Scientist: The target is methylated-DNA--protein-cysteine methyltransferase, with this sequence: MPAATFSFHLECMKTPIGDMLVVADEQDRLRALGWADLKARLDRTLAVLYGDLQLRTRPVSAAIRDGLHAYLEGKLDAIDTIPVETGGTAFQRSVWQELRRIPVGTTMSYGDFAARIGRPKAVRAVGHANGSNPICVVVPCHRLIGADGSLTGYGGGLPRKRWLLDHEAAAQGRLI

The starting minibinder is: MKKYYTKEELKEEIRKRLNVDISDEKFDKMFEEFLDFINGFPFTEDTELTEEEVEELIEMGVQFYFRLYGR

The predicted pose of the binder on its target:
């Protein structure tokens, strides 16, 4: 039985699309981000990725909190520099890392993404890694869509996925 | 030709890789929880997985088991 224990901080932030649960470690790296109305899903994610952990209600760093607020206010690149750290399989981590390279305001099909990471025969596995993303918004799993433009699964719900895509598109239009 | 795996074959491959003493009932429950957790494309009776996809899903399922059931 593993005896290793992580010690993370949990902060709840109000947002236009629900109360966001923000989880960071003691080195101010974002470890998970989910939604209060889906707390059970977040708890399962933490257990699978980090095992036994101590989770304390405490503020996350100003950099994380201010970056998320700025993103929600339309400063879309504010989340690009937020430090993240995850567990997961090597494959899952490669998918989550490459997701952050999808430019804001754009989308990519699951098939094109699989090809981009050198795994063109693993499209469904990419979808499952995307669906198990521990850090909503900052790891932009919402930017993967079906080749036909359909919004497939999203851990925070399809209305949130739609909102994030619309938010990013609207802000790009303001820049032009 | 590529070899394809079904949902039930994925389930069998995960159990073989785990190689643990677990009842059929507990294993079936774990597998359903795993599928719900990964929350990607739906698994149906018509699901066809490539060998590469199965290997990545096995690794995810093994990690899921040891983190939640292997205590």
């Amino acid at each position: 039985m593993p005896a290793a224990t992580f010690s993370f901080h949990l902060e709840c932030m109000k947002t236009p699309i629900g109360d966001m649960l923000v989880v960071a470690d003691e080195q101010d790296r974002l470890r998970a981000l989910g939604w209060a109305d889906l707390k059970a899903r977040l708890d399962r994610t933490l257990a699978v990725l980090y095992g036994d952990l101590q989770l304390r209600t405490r503020p996350v760093s100003a950099a994380i909190r201010d970056g998320l607020h700025a993103y929600l206010e339309g400063k879309l690149d504010a989340i690009d520099t937020i430090p993240v750290e995850t567990g997961g399989t090597a494959f899952q981590r490669s998918v989550w890392q490459e997701l952050r390279r999808i430019p804001v305001g754009t989308t990519m099909s699951y098939g094109d993404f699989a090809a981009r990471i050198g795994r063109p025969k693993a499209v469904r596995a990419v979808g499952h890694a995307n669906g198990s993303n521990p850090i909503c918004v900052v790891v932009p799993c919402h930017r993967l869509i079906g080749a036909d433009g359909s919004l497939t699964g999203y851990g925070g719900g399809l209305p949130r996925k739609r909102w994030l895509l619309d938010h990013e598109a609207a802000a790009q239009g303001r820049l032009i | 030709m590529k070899k394809y795996y079904t949902k039930e074959e994925l389930k069998e491959e995960i159990r073989k890789r785990l190689n643990v003493d677990i009842s059929d009932e507990k294993f079936d429950k774990m597998f359903e929880e795993f599928l719900d957790f990964i929350n990607g494309f739906p698994f149906t009776e018509d699901t066809e997985l490539t060998e590469e996809e199965v290997e990545e899903l096995i690794e995810m399922g093994v990690q899921f088991y040891f983190r939640l059931y292997g205590r």

Colleague: All structures and binding effects here are computed, and none has been measured.

Scientist: The first round is F37L+E59M. In binder helix 2, F37 rests against target R44, T45, V48 and S132, with a backbone hydrogen bond to R41. In helix 3, E59 touches target T89. What happens?

Colleague: The pair is predicted to impair binding, so the start remains the running best. L37 keeps its contact with R41 but loses the rest, and M59 only grazes T89. Leucine may be too small to cover the surface under the ring, though either change could contribute.

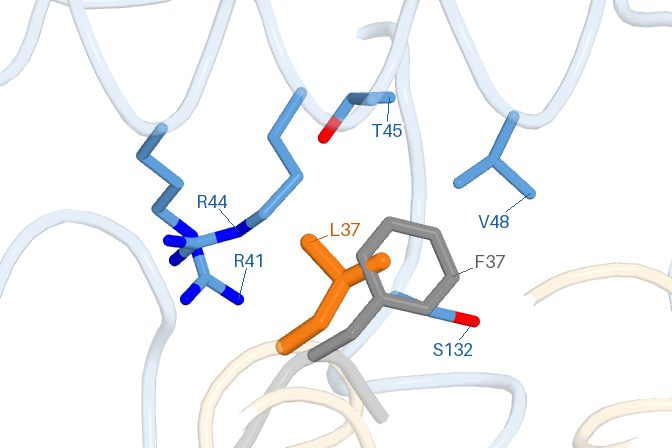
F37L beside target R41, R44, T45, V48 and S132, with the old side chain gray, the new one orange and target residues blue. Dashes in these pictures mark polar contacts in a single prediction; the text follows the consensus of the predictions, so the two can differ.

Scientist: What about E59R+R67K? E59 again starts on target T89, while R67, in helix 3, hydrogen-bonds to the backbone of target V48 and L49 and lies against V48 and Y50.

Colleague: That is a large predicted loss. K67 still touches V48 but makes no hydrogen bond there, and R59 hardly reaches T89. Arginine's broad guanidinium group can bridge neighboring backbone carbonyls, which lysine may fail to do here.

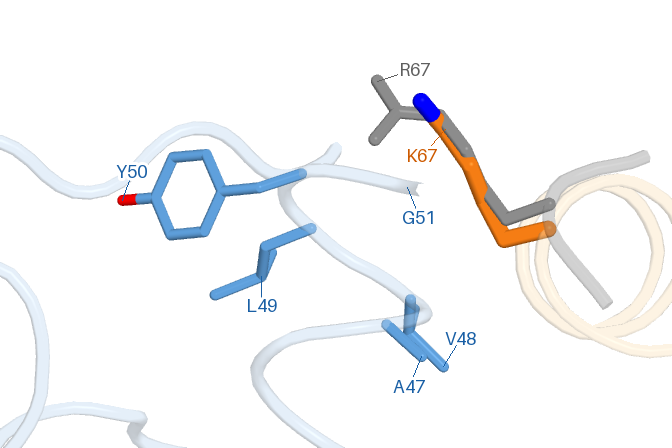
R67K with target A47, V48, L49, Y50 and G51.

Scientist: Then I38L+Q63R? I38, in helix 2, leans on target H128, and Q63, in helix 3, on target G88.

Colleague: These are expected to hurt badly. L38 has little contact with H128, and R63 leaves G88 to brush V48 and L49. Binder F37 and G40 also lose their backbone hydrogen bonds to the target, suggesting that helix 2 and the following loop sit less well.

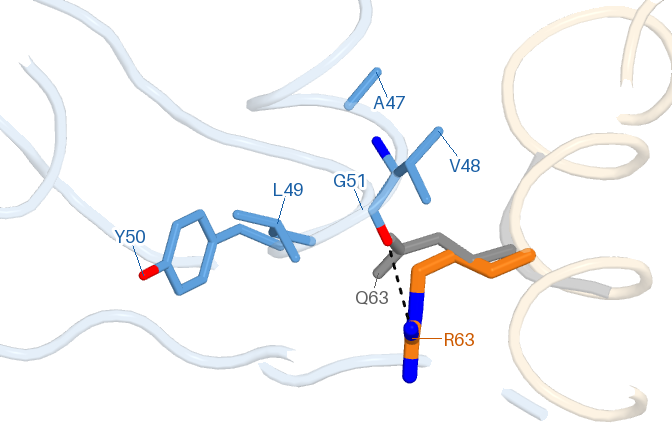
Q63R near target A47 through G51, with the old binder overlaid on the new pose.

Scientist: M60R+F64M changes the hydrophobic face of helix 3, where M60 meets target F91 and Q92, and F64 meets V48. How does it fare?

Colleague: The modelled interface deteriorates sharply, and the binder has no reliable placement. Putting a charge beside F91 and removing a ring from V48 could each weaken the nonpolar packing, but that is inference from the earlier structure.

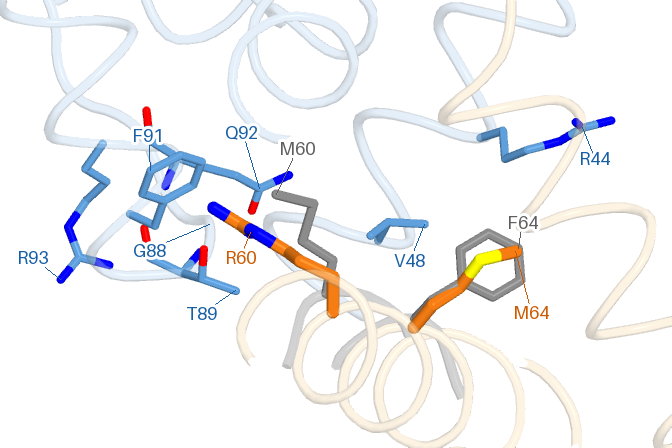
M60R+F64M laid onto the earlier pose, near target R44, V48, G88, T89, F91, Q92 and R93.

Scientist: G40T+F41Q is in the loop after helix 2. G40 has a backbone hydrogen bond to target H128, and F41 contacts target Y110, R124 and G127.

Colleague: Binding is predicted to suffer greatly. T40 only skims G127 and H128, without the hydrogen bond, and Q41 finds no lasting contact. The loop may need glycine's backbone freedom, a nonpolar side chain at 41, or both.

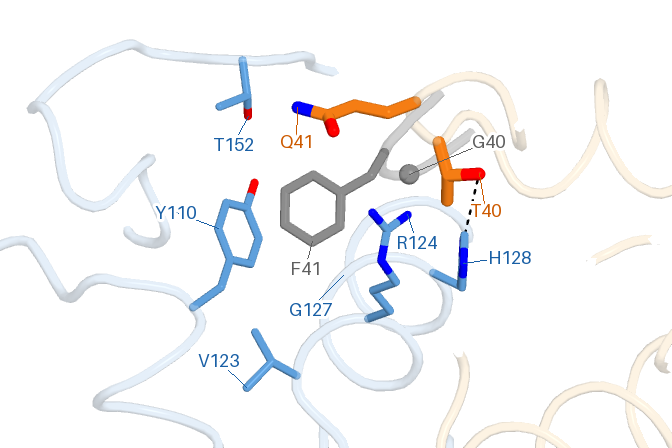
G40T+F41Q with target Y110, V123, R124, G127, H128 and T152.

Scientist: And L57I+F64L, both in helix 3? L57 sits against target H128 and F64 against V48.

Colleague: A large predicted loss. The binder shifts: L64 still touches V48, but I57 leaves H128 and is barely in contact with T89. New polar contacts, including a salt bridge from binder D46 to target R124, apparently fail to compensate. Side-chain shape seems to matter here as well as hydrophobicity.

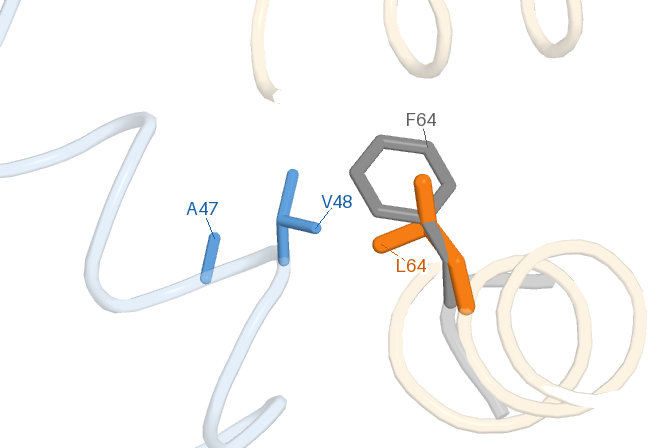
F64L by target A47 and V48, with the old binder overlaid on the new pose.

Scientist: Next is E52D+E53K, early in helix 3. E52 forms a salt bridge with target R119. E53 nestles against target A122, R124 and A125 and hydrogen-bonds to the backbone of V123 and R124.

Colleague: This is expected to hurt severely, and no dependable pose emerges. V123 and R124 lie at the start of a target helix, where exposed backbone NH groups welcome a carboxylate. Lysine cannot accept those bonds and brings positive charge to a basic patch. The shorter D52 might also contribute.

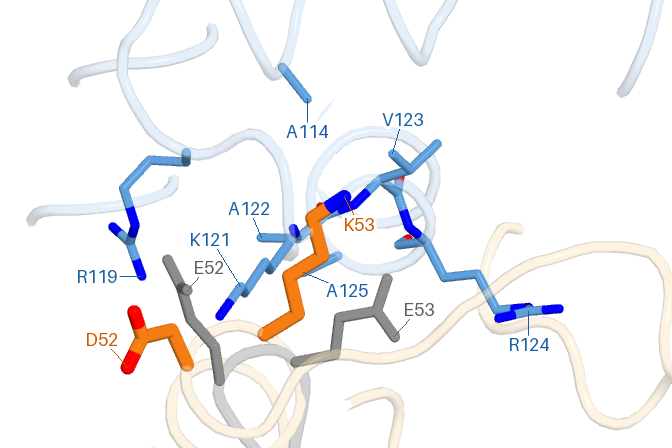
E52D+E53K laid onto the earlier pose, near target A114, R119 and K121 through A125.

Scientist: How about I38L+E53I? I38 starts on target H128, and E53 on that same helix start.

Colleague: It is predicted to impair binding greatly, again leaving the placement uncertain. Isoleucine offers nothing to the backbone NH groups. However, I38L also appeared in an earlier large loss, so position 53 cannot take all the blame.

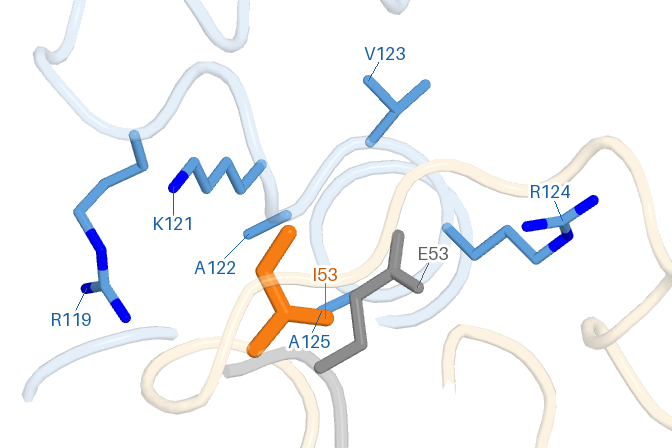
E53I laid onto the earlier pose, near target R119 and K121 through A125.

Scientist: F37M+R67I replaces the ring lying over target R44, T45, V48 and S132, and the arginine bonded to the backbone of V48 and L49.

Colleague: The modelled interface deteriorates heavily, with no trustworthy pose to inspect. Methionine lacks the flat aromatic face and isoleucine's side chain cannot donate hydrogen bonds, so both sides of the grip on V48 may weaken.

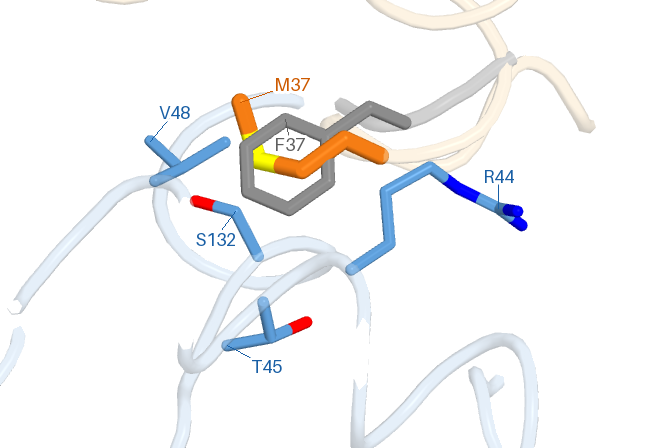
F37M with target R44, T45, V48 and S132.

Scientist: What does F37Y+Q63H do? F37 occupies that same patch around target V48, and Q63 touches G88.

Colleague: It brings a predicted gain and becomes the running best. Y37 keeps the packing against R44, V48 and S132 and the backbone bond to R41, though it leaves T45. H63 reaches T89 as well as G88, and binder D36 gains contacts with target R41 and R44. Keeping an aromatic ring at 37 fits the earlier results, but either change could supply the gain.

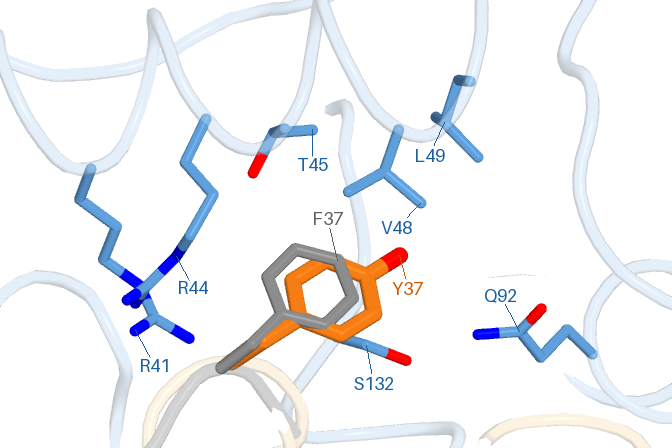
F37Y with target R41, R44, T45, V48, L49, Q92 and S132.

Scientist: On that design, consider E53M+R71Y. E53 contacts target K121, A122, R124 and A125 and retains its bonds to the V123 and R124 backbone. R71, the binder's last residue, pairs with target D52.

Colleague: A large predicted loss follows. M53 fits along K121 through A125 but makes no hydrogen bonds, which suggests that filling this space is insufficient. Y71 also gives up the salt bridge without settling elsewhere, so there is another possible cause.

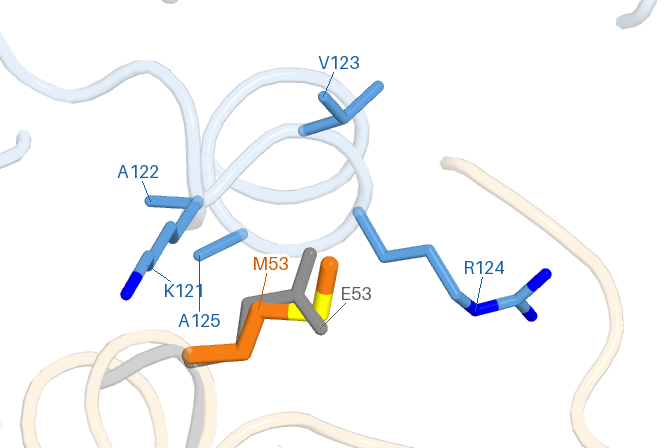
E53M with target K121, A122, V123, R124 and A125.

Scientist: And I38T+L68I? I38 touches target H128 and shares a backbone hydrogen bond with S132. L68, late in helix 3, rests on target A47 and V48.

Colleague: The pair is predicted to improve binding and joins the running best. T38 both touches H128 and hydrogen-bonds to it, while I68 keeps leucine's partners. The loop's backbone bond to H128 passes from binder G40 to F41. Threonine retains isoleucine's branching and adds a hydroxyl, plausibly suiting histidine, although its effect isn't isolated.

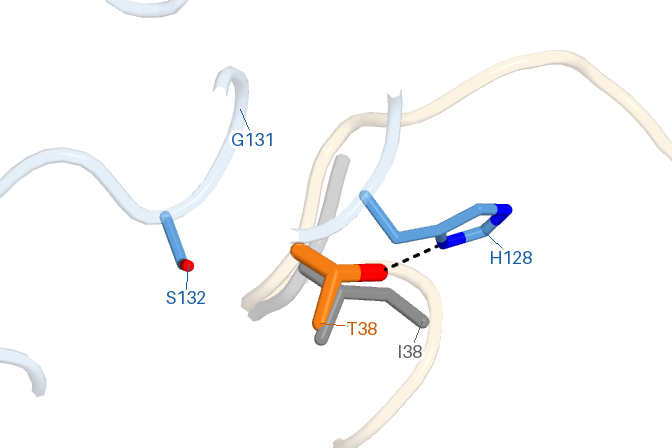
I38T with target H128, G131 and S132.

Scientist: F41P+F43I returns to that loop. F41 now contacts target Y110, V123, R124 and G127 and has the backbone bond to H128. F43 lies against H128.

Colleague: The modelled interface improves, and both changes enter the running best. P41 gives up Y110 and V123 but lies against R124, G127 and H128, keeping the backbone bond. I43 stays on H128, and binder P42 gains a backbone bond to R124. Proline may hold the loop in a useful shape. Large aromatic rings appear unnecessary at these positions.

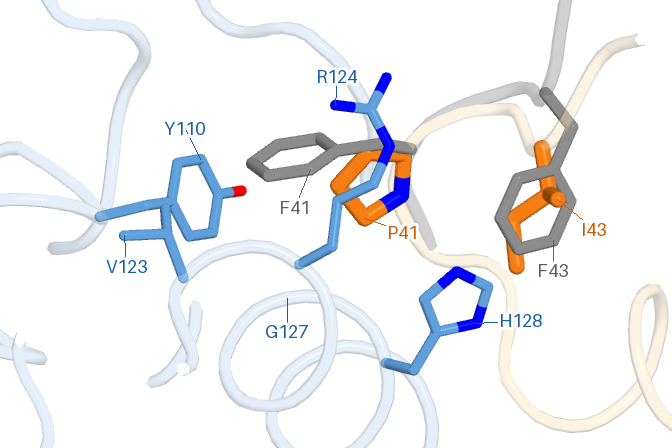
F41P+F43I with target Y110, V123, R124, G127 and H128.

Scientist: What of D36E+G61A? D36, in helix 2, has a salt bridge to target R44. G61, in helix 3, has no consistent target contact.

Colleague: Predicted binding is essentially unchanged, and the running best stands. E36 loses the bridge and only brushes R41, while A61 stays out of the interface. Either the bridge matters little or alanine's preference for helices offsets its loss.

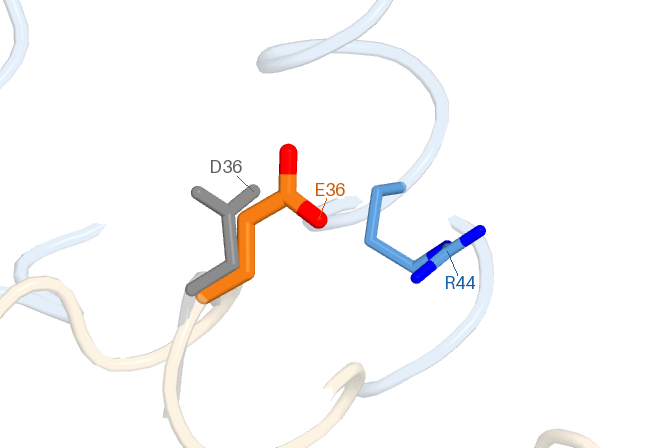
D36E with target R44.

Scientist: Then E52S+E56A? Both helix 3 glutamates form salt bridges with target R119. E52 also touches K121, and E56 lies against F91 and R119.

Colleague: This is expected neither to help nor to hurt appreciably, so it isn't kept. S52 hydrogen-bonds to R119 and still touches K121, while A56 stays on F91. The salt bridges look dispensable, perhaps because they are exposed to water and serine supplies a substitute contact.

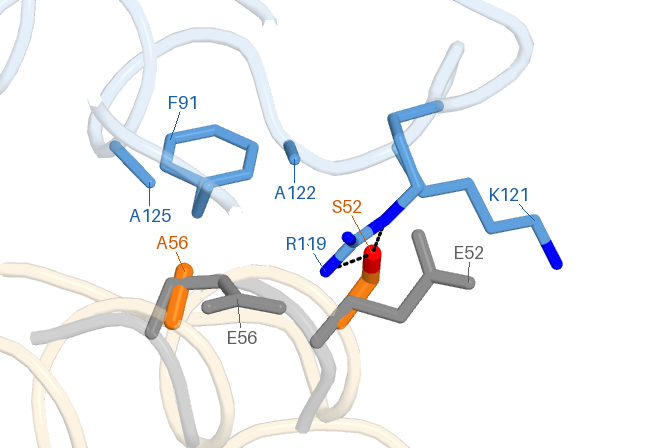
E52S+E56A with target F91, R119, K121, A122 and A125.

Scientist: And E52K+E53L? E52 starts beside target R119 and K121, and E53 bonded to the backbone of V123 and R124.

Colleague: They are predicted to impair binding severely, with no credible pose. K52 would face positive charges, and L53 cannot accept hydrogen bonds. Every variant replacing E53 fares much worse, which points to that glutamate, although each carries a second change.

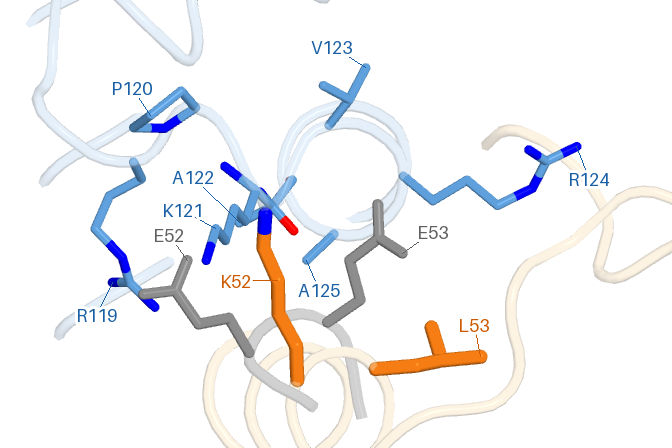
E52K+E53L laid onto the earlier pose, near target R119 through A125.

Scientist: Which design is best overall?

Colleague: The one carrying F37Y+I38T+F41P+F43I+Q63H+L68I. It has a confidently modelled interface and a large predicted gain over the start. Its sequence is: MKKYYTKEELKEEIRKRLNVDISDEKFDKMFEEFLDYTNGPPITEDTELTEEEVEELIEMGVHFYFRIYGR

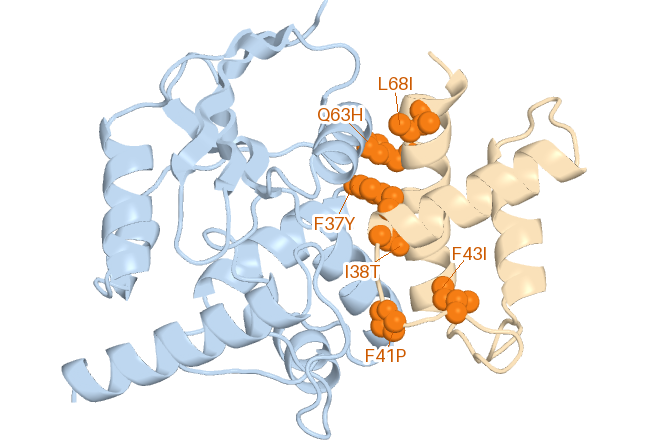
The final complex, with the target pale blue, the binder pale orange and side chains that differ from the start as orange spheres.

Scientist: So what does this target want from a binder?

Colleague: The predictions favor a glutamate at binder position 53, accepting hydrogen bonds from the backbone of target V123 and R124. Around target V48, they favor aromatic rings at 37 and 64, an arginine at 67 to engage the backbone, and a branched nonpolar residue at 68. Around target H128, they favor threonine at 38, leucine at 57, and a loop with G40, P41 and I43. M60 and H63 suit the stretch from target T89 to Q92. The salt bridges from binder 36, 52 and 56 seem more negotiable.

They disfavor lysine or nonpolar residues at 53, positive charge at 52, 60 or 63, leucine at 38, and giving up the rings or the arginine around V48. Since the changes come in pairs, each single-position preference remains an inference.